Interviewer: What surface does this nanobody cover on its target, a JAB domain-containing protein from Bacteroidota?

Designer: A patch of helices, strands and loops that mixes aromatic, aliphatic and charged side chains. The structures and binding effects are all model predictions, so experiments might show otherwise.

Interviewer: The target sequence is: MITYKNGTNNIKIFLAENLLSEVRKFCIEKDYLETGGILVGMYDPDLQSAIITKVIGPPSDSKHGRTTFVRGTKGVKKTLDILWKEGQYYIGEWHYHPKALPIASSQDIKQMKKISKSILYRCPEPVMLIVGQDNEEFIETFYVSINGSDLIEFIRA

The starting binder is: EVQLVESGGGVVQPGRSLRLSCAASGFTISDYFMHWVRQAPGKGLEWIGNINNVGNTYYNPSLKSLVTISRDDSTNTLYLQMNSLRAEDTAIYYCARSYPNSFRPFTVEGLDSWGKGTLVTVSS

Co-folded model of the target and the binder:
Amino acid sequence: MITYKNGTNNIKIFLAENLLSEVRKFCIEKDYLETGGILVGMYDPDLQSAIITKVIGPPSDSKHGRTTFVRGTKGVKKTLDILWKEGQYYIGEWHYHPKALPIASSQDIKQMKKISKSILYRCPEPVMLIVGQDNEEFIETFYVSINGSDLIEFIRA
Amino acid sequence: EVQLVESGGGVVQPGRSLRLSCAASGFTISDYFMHWVRQAPGKGLEWIGNINNVGNTYYNPSLKSLVTISRDDSTNTLYLQMNSLRAEDTAIYYCARSYPNSFRPFTVEGLDSWGKGTLVTVSS
């Protein structure tokens, strides 16, 4: 279990190593193109934490570019409705920056703000996992918008 | 069109029990987290607890032994059972709803729709 923290608060994000490996497998399959998907999980009230329980890859109607990714919607609502009944919730997004550091772009910030205001996702504080590369090694960073604020960076503890 | 209406408040003697109701309209309560919150005279808001979409409850640790939250999905109604009432339980009691996916679902900051409240007075 990998823990991600921000040094200015007690909030944590938990991601199992096998789920990170699943994300990286999607990234390898796309090589020079951006890809992404959905993060599913739950909140632990005692730990003030989000626990990622499932990673969903790109819907088939997604658009993959060298510097852009537009997540499709095909099958997403049906999948999220099933998980909702199991007490598992939409937590946020993940995507891949090929050959680049995992830094949130202005488009990423805009996407997260749009998601935080959407009643469809029921997720006012979505997380975003960005996977990038430094010297051909995969690295990752989480970002969270808390209470409608600017994105806050969360890194491995 | 979203409405939450609390009822069941009134004057009650110390040591007694009381059940509050919250009738919801304009939405289905099992699609949200539903909460109870209270405000004693001259005090801030105090979160009591919630019930999530699958029926699991979580309570403010200081109140856990004194309260029970439940709901009836067929009548779209939320309940708060309070036992062994004390003078310090005198407050306006509110029901509220929230989205499930928030780092702060167990505080009052995450609540988006509120009832008008019902007054409970515990007096000998």

Numbering runs sequentially along each chain, with no antibody scheme. In the binder, D31's backbone hydrogen-bonds to target R122, F33 rests on target Y89, and Y99 lies against target R122 and P124. True or false: D31G, F33L and Y99D together make a weaker binder.

Designer: True, it is predicted to be weaker. G31 keeps the backbone bond and D99 forms a salt bridge with target R122, but D99 leaves target P124 and L33 finds no steady partner. The charge pair probably cannot repay the lost aromatic packing. The starting design remains the current lead.

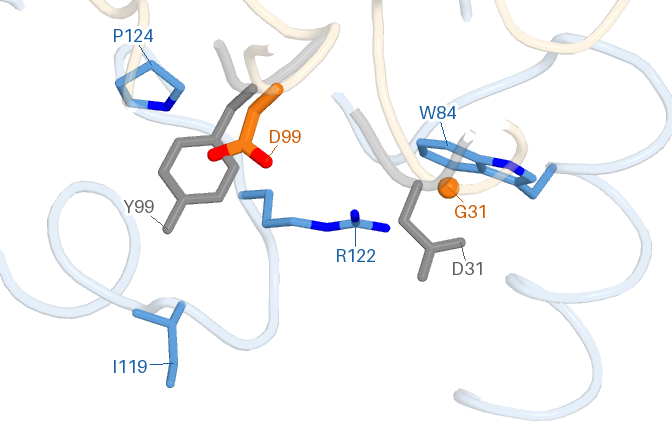
Y99D and D31G near target W84, I119, R122 and P124, with old side chains gray, new ones orange and target residues blue. Each close-up shows one of several predicted models, with close polar atoms joined by dashes; the description keeps to bonds found in a majority of the models.

Interviewer: Binder N53 hydrogen-bonds to target W84 and Y89, while R104 pairs with target E125 and bonds to N147. Are N53H and R104Y harmful or helpful?

Designer: Harmful, in the prediction. The binder cannot be placed reliably, so no new contacts explain it, though disrupting those polar bonds is a plausible cause.

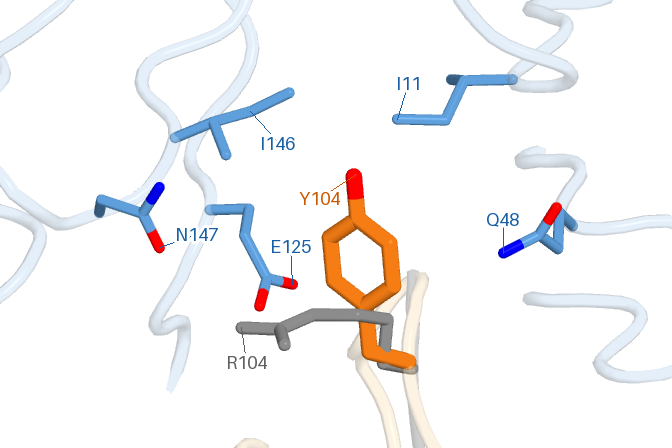
R104Y beside target E125, I146 and N147.

Interviewer: Binder F33 and N101 both contact target Y89, which N52 only grazes, and N101 also meets target Y43 and C123. Do F33T, N52R and N101D reduce the binder's hold?

Designer: Yes, the modelled hold is greatly reduced, and the binding geometry is uncertain. Removing a ring and adding charges may suit this aromatic patch poorly, but no single replacement can be blamed.

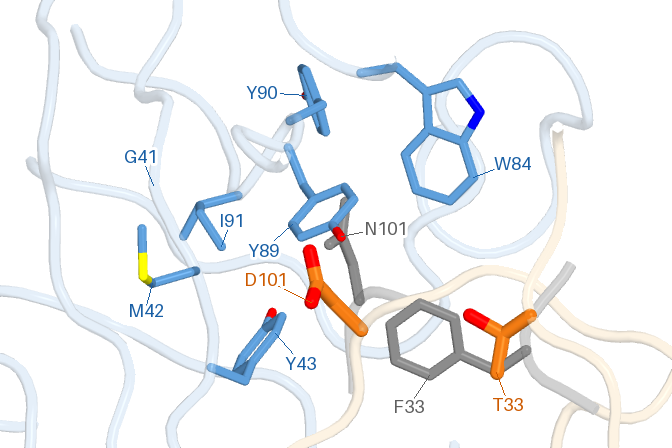
N101D and F33T near target Y43, W84 and Y89.

Interviewer: What would you expect from Y99P and E109D? Binder Y99 leans on target R122 and P124, and E109 has no lasting contact.

Designer: Expect roughly unchanged binding. P99 touches the same residues, D109 stays unengaged, and binder F103 picks up target S49. Proline's ring apparently covers this spot about as well as tyrosine's. The current lead stands.

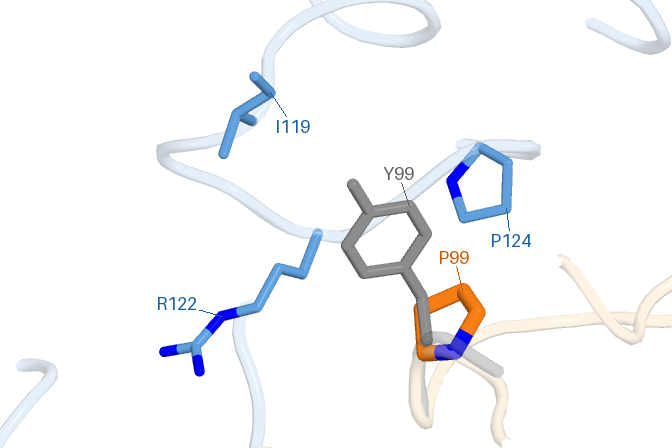
Y99P beside target I119, R122 and P124.

Interviewer: Which direction does binding move with Y58H, Y99W and P105S? Binder Y58 sits on target P45, Y99 on target R122 and P124, and P105 has no steady partner.

Designer: Upward, as computed, and this design becomes the current lead. H58 keeps target P45 and S105 stays free, while W99 retains tyrosine's contacts and extends over target K117, S118 and I119. The larger ring is a likely contributor, although the replacements arrive together.

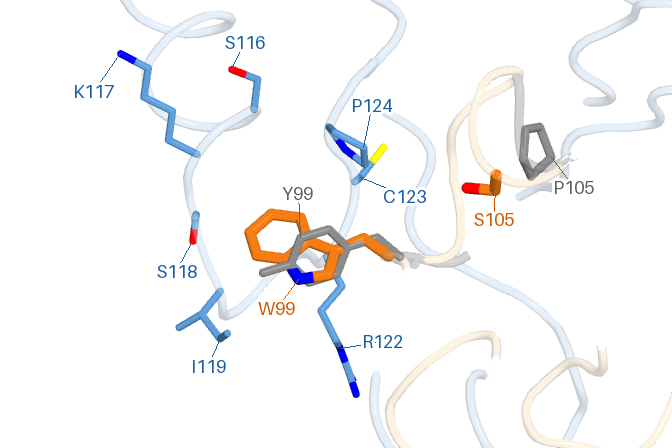
Y99W and P105S, with target K117, S118, I119, R122 and P124.

Interviewer: Binder W99 now spans that stretch, R104 bonds to target N147, and S105 is free. Do W99P, R104S and S105P weaken or strengthen the association?

Designer: They weaken the predicted association greatly. S104 bonds to target E125 and P105 reaches target Y43 and Q48, but P99 keeps only target R122. Those gains seem too small to offset losing the tryptophan and arginine contacts.

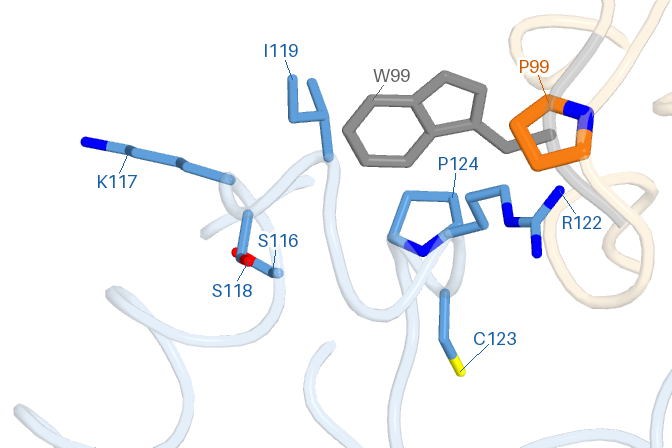
W99P against target K117, I119, R122 and P124.

Interviewer: Besides W99's broad contact, binder N52 bonds to target Y89, and F106 touches target Y43 and P45. True or false: N52F, W99L and F106Y make a weaker binder.

Designer: True, by prediction. F52 merely brushes target Y89, L99 retains only target P124, and Y106 only target P45. A missing hydrogen bond and thinner packing probably add up.

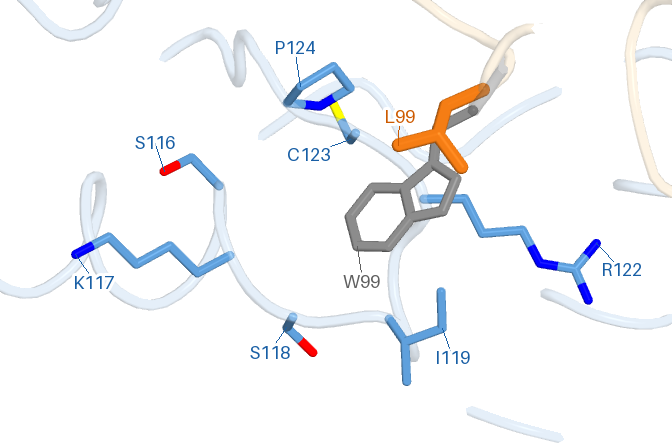
W99L beside target I119, R122 and P124.

Interviewer: Are W99P, N101G and R104G harmful or helpful? Binder W99 reaches from target K117 to P124, N101 nestles among target Y43, Y89, I91 and C123, and R104 bonds to target N147.

Designer: Harmful, as modelled. G101 makes backbone hydrogen bonds with target R122 and E125, but P99 covers only target R122 and P124, and G104 hardly reaches the target. Smaller side chains bury less surface, and glycines may loosen the binder's CDR3 loop.

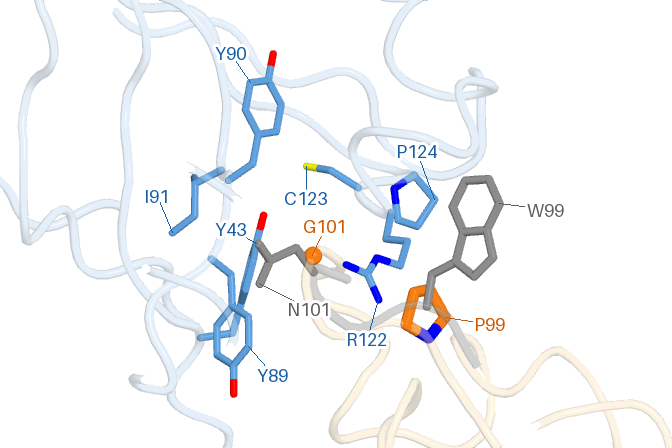
N101G and W99P near target Y43, Y89, R122 and P124.

Interviewer: Binder S102 touches target P124 and bonds to E125, while F103 lies against target I11, Y43 and A50. Do S102W and F103Y reduce the hold?

Designer: No, the predicted hold becomes far firmer, making this the current lead. W102 takes over the largely hydrophobic patch, contacting target I11, I13, Y43, S49, A50, V127 and V144. Y103 touches target I11 and hydrogen-bonds to E125. The pair plausibly works together, one ring filling the patch and the other serving its polar edge.

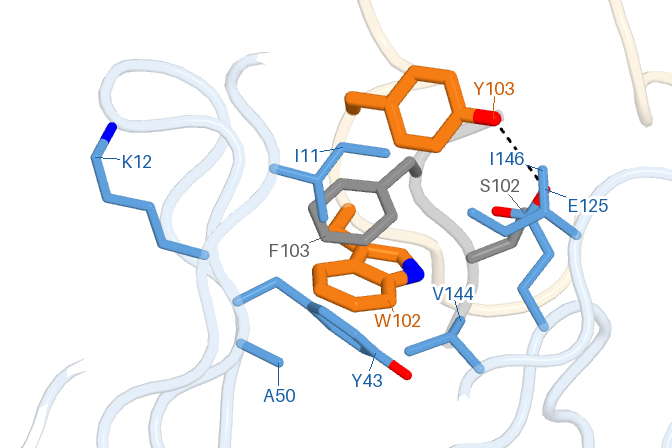
S102W and F103Y near target I11, Y43, A50 and E125, with the old binder laid onto the new pose.

Interviewer: What would you expect from W99D alone? The binder's tryptophan still covers target K117, S118, I119, R122 and P124.

Designer: Expect much weaker binding. D99 forms a salt bridge with target R122 and gives up the rest. This isolated replacement suggests that broad coverage matters more here than complementary charge.

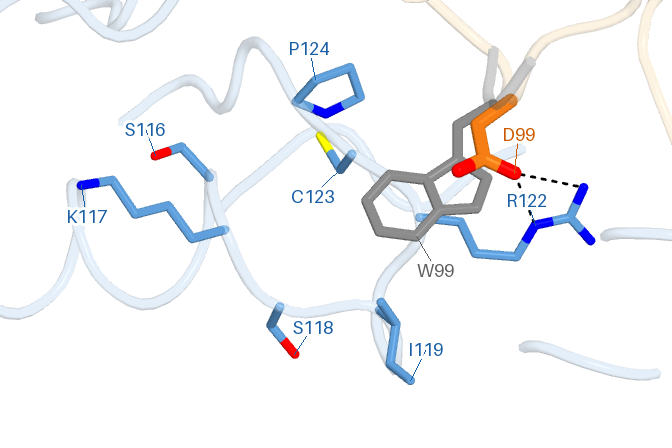
W99D beside target K117, I119, R122 and P124.

Interviewer: Binder N101 now only skims target Y43, while W102 fills the hydrophobic patch. Which way does binding move with N101M and W102T?

Designer: Sharply downward, in the prediction. Both new residues make only glancing contacts, including with target Y43 and E125. Threonine is probably too small for the patch, though methionine may share the blame.

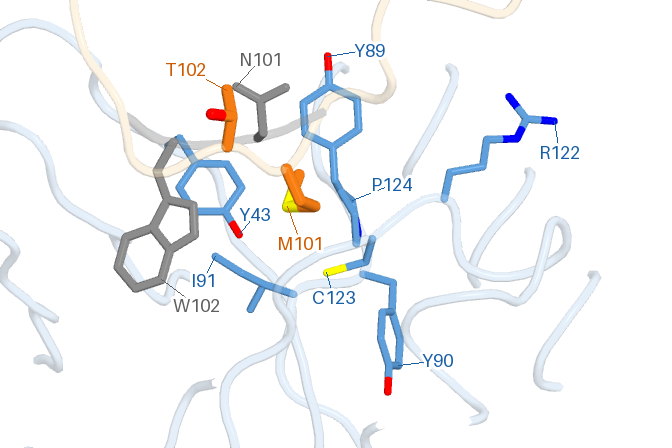
W102T and N101M near target Y43, Y89 and P124.

Interviewer: Binder P100 sits among target Y43, W84, Y89 and R122, Y103 bonds to target E125, and F106 rests on target P45. Do P100A, Y103N and F106W weaken or strengthen the association?

Designer: They weaken it, as computed, and the binder shifts. A100 meets target P124, N103 just grazes target Y43, and W106 moves to target Q48. Binder W99 also loses target K117 and S118, so the original residues may help position the whole loop.

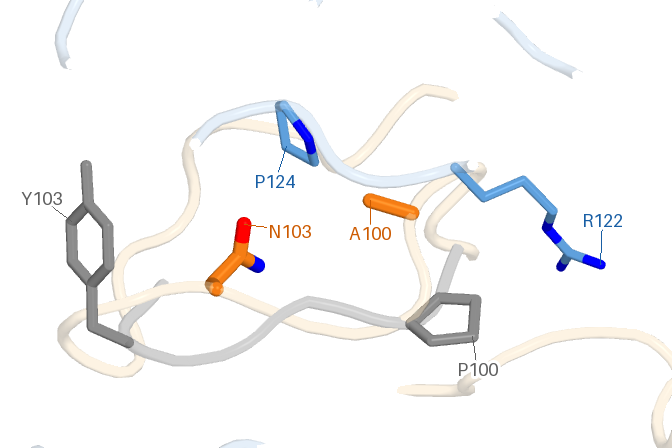
P100A and Y103N near target R122 and P124, with the old binder laid onto the new pose.

Interviewer: Binder S30 hydrogen-bonds through its backbone to target W84. True or false: S30Y makes a weaker binder.

Designer: False, it is predicted to be stronger, and it becomes the current lead. Y30 keeps the backbone bond and also settles against target W84. That added aromatic contact is the likely benefit.

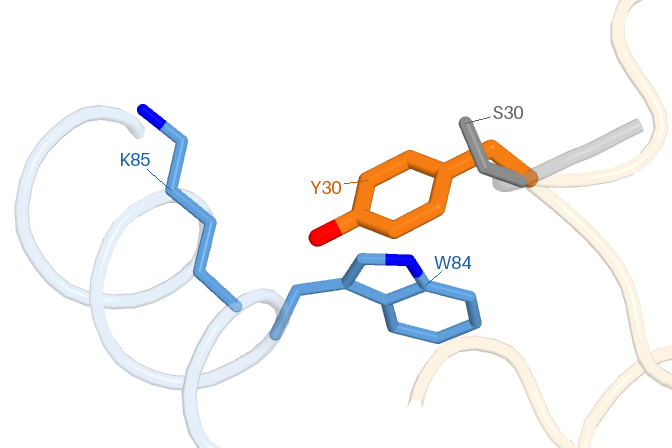
S30Y beside target W84 and K85.

Interviewer: Binder N53 bonds to target Y89 and the backbone of W84, while Y103 touches target I11 and I146 and bonds to E125. Are N53F and Y103I harmful or helpful?

Designer: Very harmful, by prediction. F53 lies against target W84, G87 and Y89, and I103 keeps tyrosine's packing partners, but neither side chain can hydrogen-bond. Binder N52 also loses its bond to target Y89. Packing and backbone bonds apparently cannot replace these polar links.

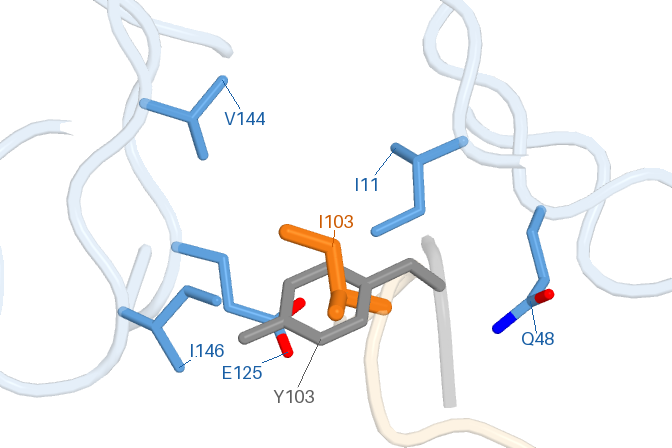
Y103I among target I11, Q48, E125 and I146.

Interviewer: Binder H58 rests on target P45. Does H58Y reduce the hold?

Designer: No, the modelled hold is about the same. Y58 also rests on target P45, so either ring seems adequate. The current lead keeps H58.

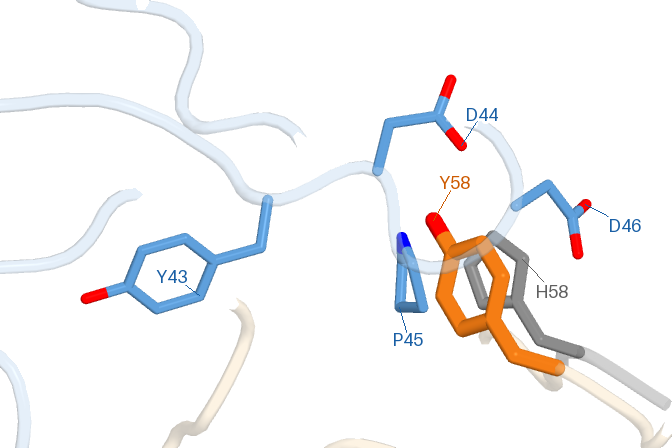
H58Y near target Y43, D44, P45 and D46.

Interviewer: Which design is best overall?

Designer: The one carrying S30Y, Y58H, Y99W, S102W, F103Y and P105S. It is predicted to bind far better than the start, with a confidently modelled interface.

Its sequence is: EVQLVESGGGVVQPGRSLRLSCAASGFTIYDYFMHWVRQAPGKGLEWIGNINNVGNTHYNPSLKSLVTISRDDSTNTLYLQMNSLRAEDTAIYYCARSWPNWYRSFTVEGLDSWGKGTLVTVSS

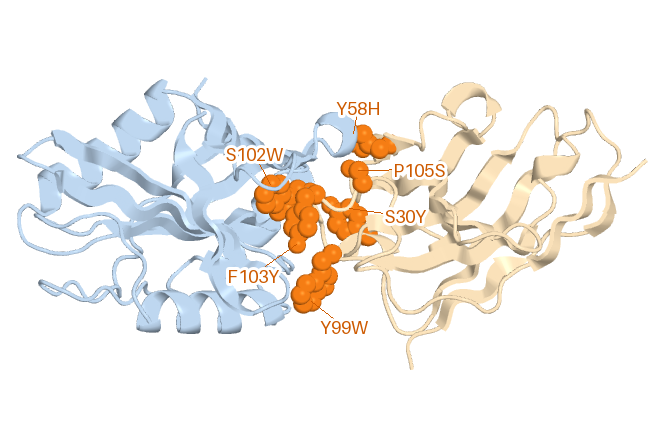
The final complex, with the target pale blue, the binder pale orange and side chains that differ from the start as orange spheres.

Interviewer: What does this target want from a binder?

Designer: The predictions favor large aromatic side chains supported by specific polar bonds. In CDR3, that means tryptophan at 99 across the target stretch from K117 to P124, tryptophan at 102 on the patch around target I11, Y43 and A50, and tyrosine at 103 bonding to target E125. Tyrosine at binder position 30 adds contact with target W84, while position 58 accepts histidine or tyrosine.

They also favor keeping binder F33, N52, N53 and P100 around target Y89, and binder R104 beside target E125 and N147, though that evidence comes from combined replacements. They disfavor shrinking either tryptophan, trading broad packing for a salt bridge, and replacing hydrogen-bonding side chains with purely hydrophobic ones.